Student: The target is a type II toxin-antitoxin system PemK/MazF family toxin from Actinomycetota: MPHRAEIWWAEVPGDKVRPVLVLTRERFIVRLHSVLVAPVTSRVRGIPTEVELTEQDGLPRACAANLDNLFTLRRERLRERIALLPAVRMDEVCRAYRFAAGC

The starting antibody Fv, numbered sequentially along each chain, is: VH: QVQLQESGPGLVKPSETLSLTCTVSGGSVSSKWSSWGWIRQPPGKGLEWIGSILGTTWKTYNPSLKSRVTISVDTSKNQFSLKMNSMTAADTAVYYCAREEFIFDDEGFIIQGIYPAYWGQGTLVTVSS VL: QSALTQPPSVSGAPGQRVAISCTGSSANIGALELVHWYQQLPRTAPKLLIYGSDKRASGVPDRFSGSQSGTSASLVITGLQPEDEADYFCQSLISGRNLVVFGTGTKVTVL

Backbone model:
Amino acid sequence: MPHRAEIWWAEVPGDKVRPVLVLTRERFIVRLHSVLVAPVTSRVRGIPTEVELTEQDGLPRACAANLDNLFTLRRERLRERIALLPAVRMDEVCRAYRFAAGC
Amino acid sequence: QVQLQESGPGLVKPSETLSLTCTVSGGSVSSKWSSWGWIRQPPGKGLEWIGSILGTTWKTYNPSLKSRVTISVDTSKNQFSLKMNSMTAADTAVYYCAREEFIFDDEGFIIQGIYPAYWGQGTLVTVSS
Amino acid sequence: QSALTQPPSVSGAPGQRVAISCTGSSANIGALELVHWYQQLPRTAPKLLIYGSDKRASGVPDRFSGSQSGTSASLVITGLQPEDEADYFCQSLISGRNLVVFGTGTKVTVL
């Protein structure tokens, strides 16, 4: 069962496997067939819609969660948990999301 | 340097279950950034991938073997294991464990390749009464 | 399970060039899945030779090279040496399923 703030290996559209960060509010995850996710990318551009992640966050090198490219994914496509981000890191994610959405 | 060593019985009776263990040194079996596989080779024949595990939960199996194969991880011993039910003479082979490496695309962590980079020495399993 | 097809054997004299084909389909090599190559000396485990279609593993001489085009891949050995006499296997994935698939194997004989 995936949880908000977790990073997972996921089977994504186009027959690809990549890490994603789970954003869906915790209390709705069990009720929904799909979850809202942000892709984790290895190319970091340093823009406000990215949250930089490192080995300290459980990633093998510097990378970023990209809040400009959110998408929904069926829960069954989340295959292996990589990491869990602490609440202070999720505050950064929420700020990047607000920037991306113009909120 | 990652090193892998297979262990288990060399002789199995028909219809019984094969149980093999691979002990890993120089790396963590629970790594999220590589996978661990089992491959076999009948004497004088080619290589057949049996299955792999990523982390502790994501298992993939050769469809022709899936109904009788289980791969699992013991993190406390840094080992991963193969169980194969209903053994027959056709299952006589050298069994290898391997660490599989990933190739990622340029911009994301999209997996573009999976390959057994490091191999154990192999263990012969004979199925005979 | 579909294997990648390789010639059963190839041969060459010392110093010559040999090439080993690895033929797949649109489900693997033709879907741009990368191809890897292994050398297996008699009664030993396979050893990684080429990964990512064209990259040599550590310690592999530059007389070994790999390439991929269309639904096929090729391993080329130039300057063939007696110690190159071995079995060679290609390997790829079935696209979208991450299922490992090996080639049928090629015995290289040095004359």
């Amino acid at each position: 069962m995936p949880h908000r703030a977790e990073i997972w290996w996921a089977e994504v559209p186009g027959d690809k496997v990549r890490p994603v960060l789970v954003l869906t509010r915790e209390r709705f995850i069990v009720r929904l067939h799909s979850v809202l996710v942000a892709p984790v990318t290895s190319r970091v551009r340093g823009i406000p819609t990215e949250v930089e992640l490192t080995e300290q966050d459980g990633l093998p090198r510097a990378c970023a969660a990209n809040l400009d490219n959110l998408f929904t994914l069926r829960r069954e496509r989340l295959r292996e948990r990589i990491a869990l981000l602490p609440a202070v890191r999720m505050d950064e994610v929420c700020r990047a999301y607000r920037f991306a959405a113009g909120c | 340097q990652v090193q892998l060593q297979e262990s288990g019985p060399g002789l199995v009776k028909p219809s019984e279950t094969l149980s093999l263990t691979c002990t890993v040194s120089g790396g963590s079996v629970s790594s999220k950034w590589s996978s661990w596989g089992w491959i076999r080779q009948p004497p004088g024949k080619g290589l057949e991938w049996i299955g792999s595990i990523l982390g502790t939960t994501w298992k993939t199996y050769n469809p022709s073997l899936k109904s009788r194969v289980t791969i699992s991880v013991d993190t406390s011993k840094n080992q991963f294991s193969l169980k194969m039910n209903s053994m027959t003479a056709a299952d006589t082979a050298v069994y290898y464990c391997a660490r599989e490496e990933f190739i990622f695309d340029d911009e994301g962590f999209i997996i573009q390749g999976i390959y057994p980079a490091y191999w154990g020495q192999g263990t012969l399993v004979t199925v005979s009464s | 399970q579909s294997a990648l097809t390789q010639p059963p054997s190839v041969s060459g004299a010392p110093g010559q060039r040999v090439a080993i084909s690895c033929t797949g389909s649109s489900a693997n090599i033709g879907a741009l899945e990368l191809v890897h190559w292994y050398q297996q000396l008699p009664r030993t485990a396979p050893k990684l030779l080429i990964y990512g279609s064209d990259k040599r593993a550590s310690g592999v001489p530059d007389r070994f090279s790999g390439s991929q085009s269309g639904t096929s891949a090729s391993l080329v050995i130039t300057g063939l040496q007696p110690e190159d006499e071995a079995d060679y296997f290609c390997q790829s994935l079935i696209s979208g399923r991450n299922l490992v698939v090996f080639g049928t194997g090629t015995k290289v004989t040095v004359l």

Tutor: All structures and outcomes here are computed predictions, with no experimental check.

Student: What's the predicted binding verdict on heavy-chain p.Phe102Ile with p.Phe104Gln?

Tutor: Unfavorable: much weaker predicted binding. In CDR-H3, Phe104 rests against the target's Trp9, while Phe102 only grazes it. The mutant has no reliable pose, so its contacts are unknown. Removing both rings beside Trp9 may be too much. The starting design remains the current lead.

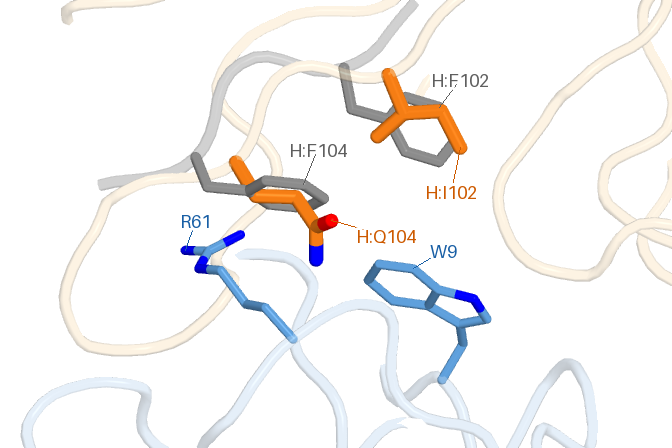
Heavy-chain p.Phe102Ile and p.Phe104Gln near target Trp9 and Arg61, with old side chains gray, new ones orange and target residues blue. Here and below, any dashes link polar atoms that lie close in one sampled model; only those that persist from model to model count as bonds in the text.

Student: How does heavy-chain p.Trp33Val with p.Glu107Gln stack up against the current lead?

Tutor: Behind it in predicted binding. Trp33, in CDR-H1, covers the target's Trp9, Leu59, Pro60 and Ile82, but valine reaches only Pro60. In CDR-H3, neutral Gln107 keeps the backbone hydrogen bonds to target Ser42 and Arg43 but loses the salt bridges to Arg43 and Arg45. Either loss could matter, and neither substitution stays.

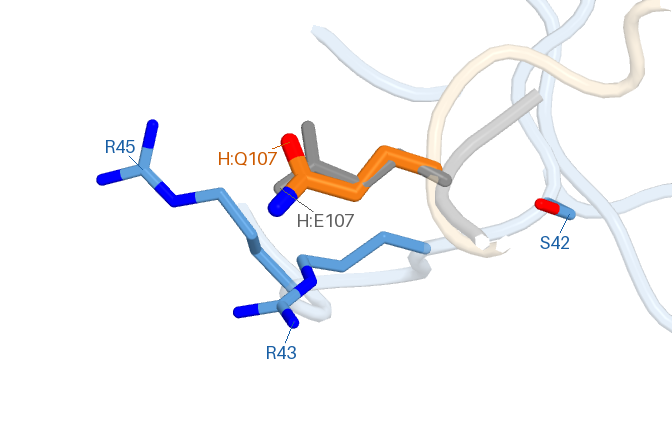
Heavy-chain p.Glu107Gln with target Ser42, Arg43 and Arg45.

Student: Tag heavy-chain p.Phe102Trp with light-chain p.Gly96Tyr: better, worse or tie?

Tutor: Worse, by a wide predicted margin, so both are dropped. Glancing contacts become closer ones: Trp102 lies against target Trp9, and Tyr96, in CDR-L3, against target Asp15. However, heavy-chain Thr57 loses its hydrogen bond to the backbone of target Arg79. The added bulk may shift the antibody, though these contacts hardly explain so large a drop.

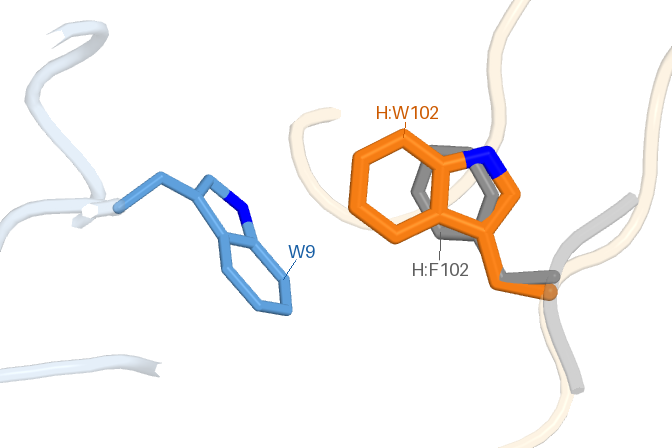
Heavy-chain p.Phe102Trp with target Trp9.

Student: True or false: with heavy-chain p.Lys32Asn and p.Ile110Ser, predicted binding falls below the current lead's.

Tutor: True, far below, and the lead stands. In CDR-H1, Asn32 keeps lysine's hydrogen bonds with target Trp9 and Arg81 but loses the Glu80 salt bridge and the packing against Glu80 and Ile82. In CDR-H3, Ile110 touches target Lys16 and Arg18, while serine touches only Lys16. New polar contacts elsewhere, including a salt bridge from light-chain Glu33 to target Lys16, apparently don't compensate.

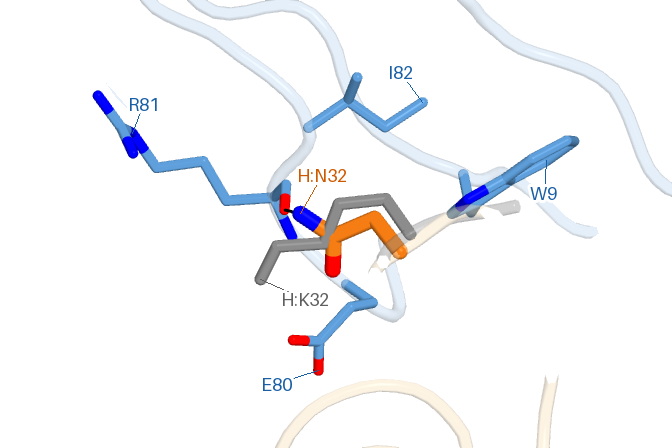
Heavy-chain p.Lys32Asn with target Trp9, Glu80, Arg81 and Ile82.

Student: What's the verdict on heavy-chain p.Gly108Pro with p.Phe109Trp?

Tutor: Unfavorable: far weaker predicted binding, with no dependable pose, so neither is kept. In CDR-H3, Gly108 makes a backbone hydrogen bond to target Ser42, and Phe109 nestles among target Pro19, Val40, Ser42, Pro60, Arg61 and Cys63. Proline restricts the backbone and lacks an amide hydrogen, while tryptophan may overfill that pocket. Either could disrupt the loop.

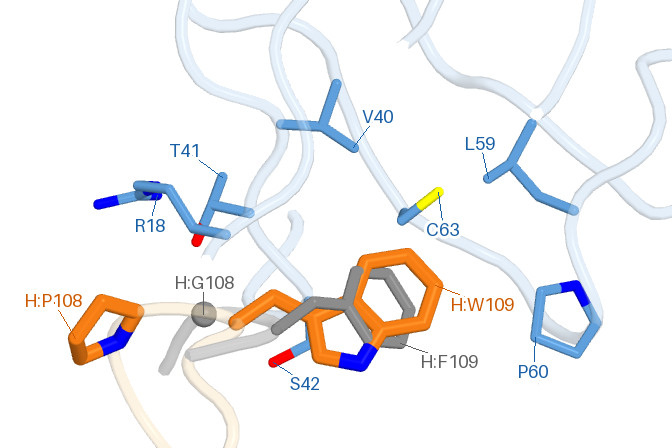
Heavy-chain p.Gly108Pro and p.Phe109Trp near target Arg18, Val40, Ser42, Pro60 and Cys63.

Student: How does heavy-chain p.Trp33Phe with p.Asp106Ile compare?

Tutor: Roughly level in predicted binding, so the lead is unchanged. Unlike valine, Phe33 preserves the packing against target Trp9, Leu59, Pro60 and Ile82, suggesting that a single ring suffices. In CDR-H3, Asp106 only brushes target Ser42, and isoleucine stays similarly peripheral, near Ser42 and Arg43.

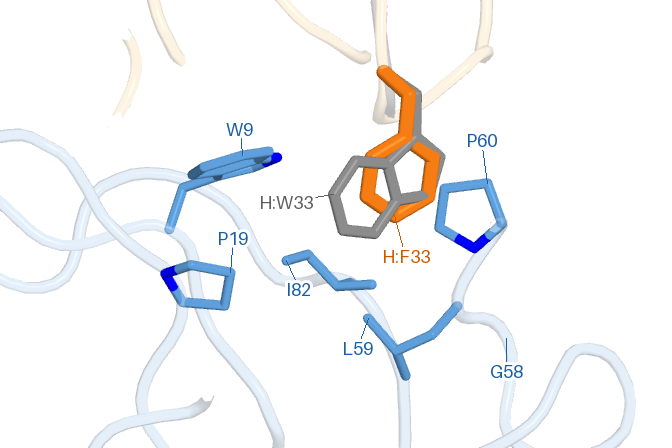
Heavy-chain p.Trp33Phe with target Trp9, Leu59, Pro60 and Ile82.

Student: Better, worse or tie for heavy-chain p.Gly55Lys with p.Glu107Asp?

Tutor: Much worse, as predicted, and both are discarded. Gly55, in CDR-H2, skims target Glu80, while Glu107 engages target Ser42, Arg43 and Arg45. Lysine might seem a good partner for Glu80, but no trustworthy pose emerges. The loop may need glycine's flexibility, although this pair cannot separate the two substitutions.

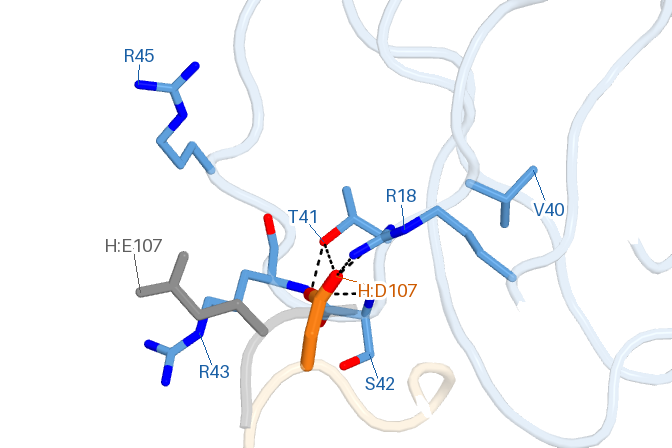
Heavy-chain p.Glu107Asp near target Ser42, Arg43 and Arg45.

Student: True or false: heavy-chain p.Trp33Phe with p.Trp58Phe weakens predicted binding.

Tutor: False; it is predicted to bind better and becomes the current lead. Phe33 again keeps its partners. In CDR-H2, Phe58 retains tryptophan's contacts with target Trp9, Glu11, Val17, Arg79 and Glu80, and heavy-chain Phe109 gains a backbone hydrogen bond to target Ser42. Smaller rings may settle more comfortably here. The earlier tie with Phe33 points toward Phe58, though Ile106 complicates that comparison.

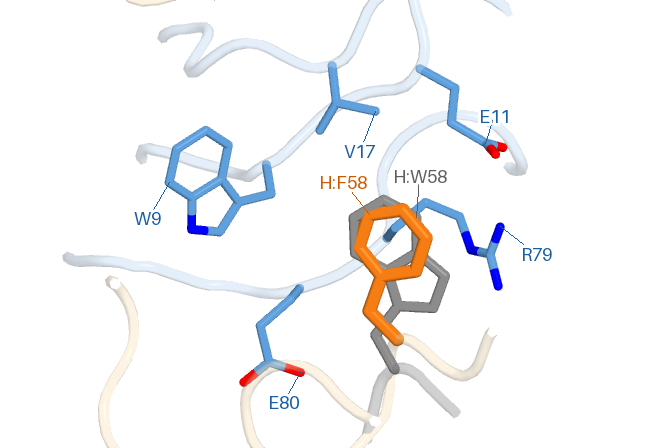
Heavy-chain p.Trp58Phe with target Trp9, Glu11, Val17, Arg79 and Glu80.

Student: What's the verdict on heavy-chain p.Leu54Pro with light-chain p.Gly96Asp?

Tutor: Unfavorable: predicted binding drops sharply and the pose is uncertain, so the lead holds. Leu54, in CDR-H2, leans on target Trp9 and Glu80, and proline could remove that packing and distort the loop. Light-chain Gly96 lies just beside target Asp15, where another negative charge could be repelled.

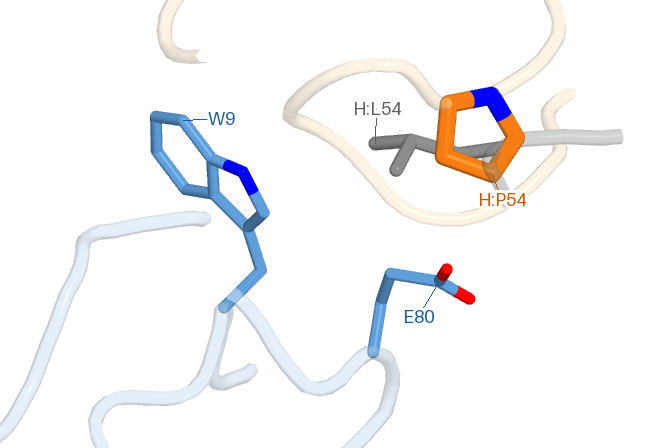
Heavy-chain p.Leu54Pro near target Trp9 and Glu80.

Student: How does heavy-chain p.Phe104Leu with p.Ile110Ser stack up?

Tutor: About level in the predictions, and neither is adopted. Leu104 trades phenylalanine's packing on target Trp9 for light touches on Trp9, Pro60 and Arg61. Ser110 keeps target Arg18 but releases Lys16, which again pairs with light-chain Glu33. Serine's tolerance here suggests that Asn32 drove the earlier decline, though the backgrounds differ.

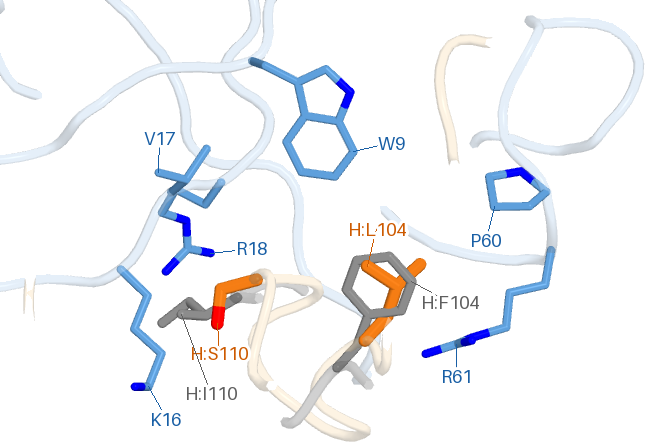
Heavy-chain p.Phe104Leu and p.Ile110Ser with target Trp9, Lys16, Arg18, Pro60 and Arg61.

Student: Tag heavy-chain p.Lys32Ser with p.Gly108Thr: better, worse or tie?

Tutor: Better in predicted binding, and both enter the current lead. Ser32 keeps the hydrogen bonds with target Trp9 and Arg81 and, unlike asparagine, still packs against Ile82. The Glu80 salt bridge disappears, so it seems dispensable. Thr108 preserves the backbone hydrogen bond that Gly108 makes to target Arg18 by this stage. Heavy-chain Asp106 and Glu107 each lose a hydrogen bond to target Ser42, so the contacts leave the gain unexplained.

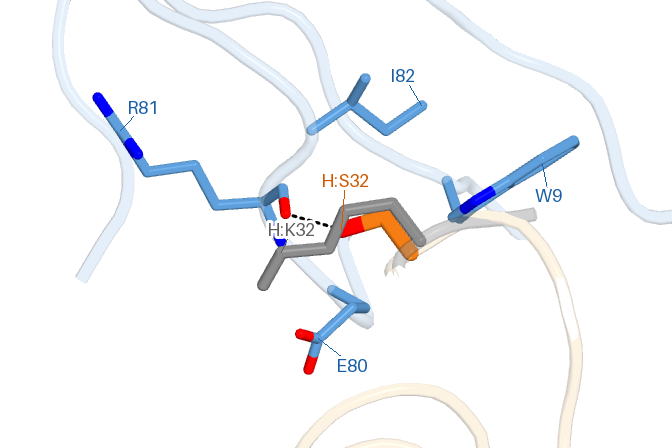
Heavy-chain p.Lys32Ser with target Trp9, Glu80, Arg81 and Ile82.

Student: True or false: heavy-chain p.Glu107Asp with light-chain p.Asn98Leu lowers predicted binding.

Tutor: False; predicted binding improves, making this the current lead. Glu107 already lacks its salt bridges, and aspartate keeps the backbone pairing with target Ser42 and Arg43. In CDR-L3, Asn98 scarcely reaches target Val17, whereas leucine packs against it, a plausible hydrophobic gain. Heavy-chain Ser32, Lys59 and Phe104 also add contacts with target Glu80, Arg79 and Arg61, respectively. Credit cannot be divided, but Lys55 now looks the likelier culprit in the earlier Asp107 mutant.

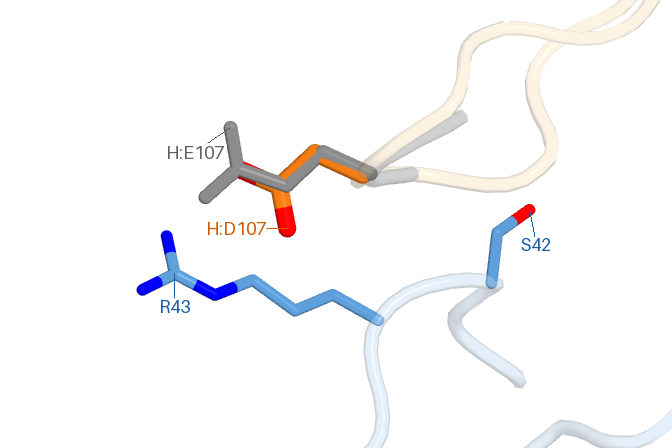
Heavy-chain p.Glu107Asp with target Ser42 and Arg43.

Student: What's the verdict on heavy-chain p.Asp105Tyr with light-chain p.Leu98Val?

Tutor: Unfavorable: weaker predicted binding, so the lead stays. Val98 still packs against target Val17. In CDR-H3, Asp105 makes a backbone hydrogen bond to target Ser42, but tyrosine bonds to Lys16 instead. Heavy-chain Asp107 and Phe109 also lose their hydrogen bonds to Ser42, although Thr108 gains one. This rearrangement may loosen the loop's hold.

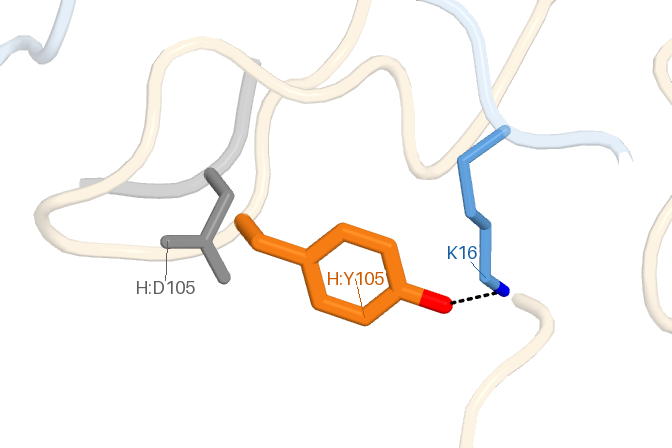
Heavy-chain p.Asp105Tyr with target Lys16.

Student: How does heavy-chain p.Phe109Val with light-chain p.Gly96Ser compare?

Tutor: Far behind in predicted binding, and neither is retained. Val109 still touches target Pro19, Pro60, Arg61 and Cys63 but loses Trp9, Val40, Thr41 and Ser42. Heavy-chain Ser32 also lets go of target Trp9, Glu80 and Ile82. Light-chain Ser96, like glycine, only skirts target Asp15 and Lys16, now also brushing Val17. An underfilled pocket is a plausible cause, though every mutant replacing Gly96 also fares badly.

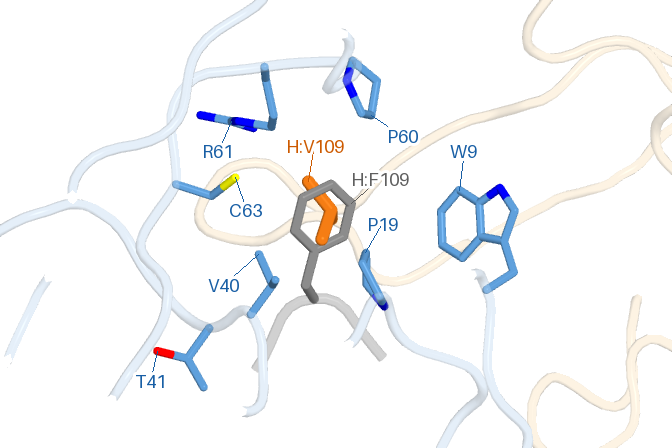
Heavy-chain p.Phe109Val with target Trp9, Pro19, Val40, Thr41, Pro60, Arg61 and Cys63.

Student: Which design comes out best overall?

Tutor: The one carrying heavy-chain p.Lys32Ser, p.Trp33Phe, p.Trp58Phe, p.Glu107Asp and p.Gly108Thr, plus light-chain p.Asn98Leu. It has a confidently modelled interface and is predicted to bind far better than the start.

Its sequence is: VH: QVQLQESGPGLVKPSETLSLTCTVSGGSVSSSFSSWGWIRQPPGKGLEWIGSILGTTFKTYNPSLKSRVTISVDTSKNQFSLKMNSMTAADTAVYYCAREEFIFDDDTFIIQGIYPAYWGQGTLVTVSS VL: QSALTQPPSVSGAPGQRVAISCTGSSANIGALELVHWYQQLPRTAPKLLIYGSDKRASGVPDRFSGSQSGTSASLVITGLQPEDEADYFCQSLISGRLLVVFGTGTKVTVL

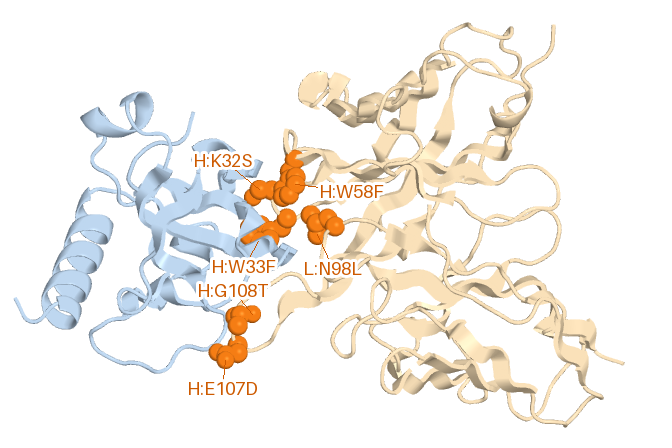
The whole final complex, with the target pale blue, the antibody pale orange and side chains that differ from the start as orange spheres.

Student: What does this target want from a binder?

Tutor: The predictions favor well-fitted hydrophobic side chains supported by backbone hydrogen bonds. Target Trp9 is the hub, surrounded by heavy-chain Phe33, Leu54, Phe104, Phe109 and Ile111. Phenylalanine suits heavy-chain 33, over target Pro60 and Ile82; 58, beside Val17, Arg79 and Glu80; and 109, in the pocket around Pro19, Val40 and Cys63. Light-chain Leu98 adds packing on target Val17.

Among polar contacts, they favor a small serine at heavy-chain 32, Thr56 and Thr57 bonding to target Glu80, and a CDR-H3 backbone that meets target Val17, Arg18, Ser42 and Arg43. The starting salt bridges from heavy-chain 32 and 107 appear optional.

They disfavor mutants that put proline at heavy-chain 54 or 108, shrink heavy-chain 33 to valine, resize Phe109, enlarge Phe102 or Asp105, or replace heavy-chain Gly55 or light-chain Gly96. Each of those warnings comes from paired substitutions, so individual blame remains an inference.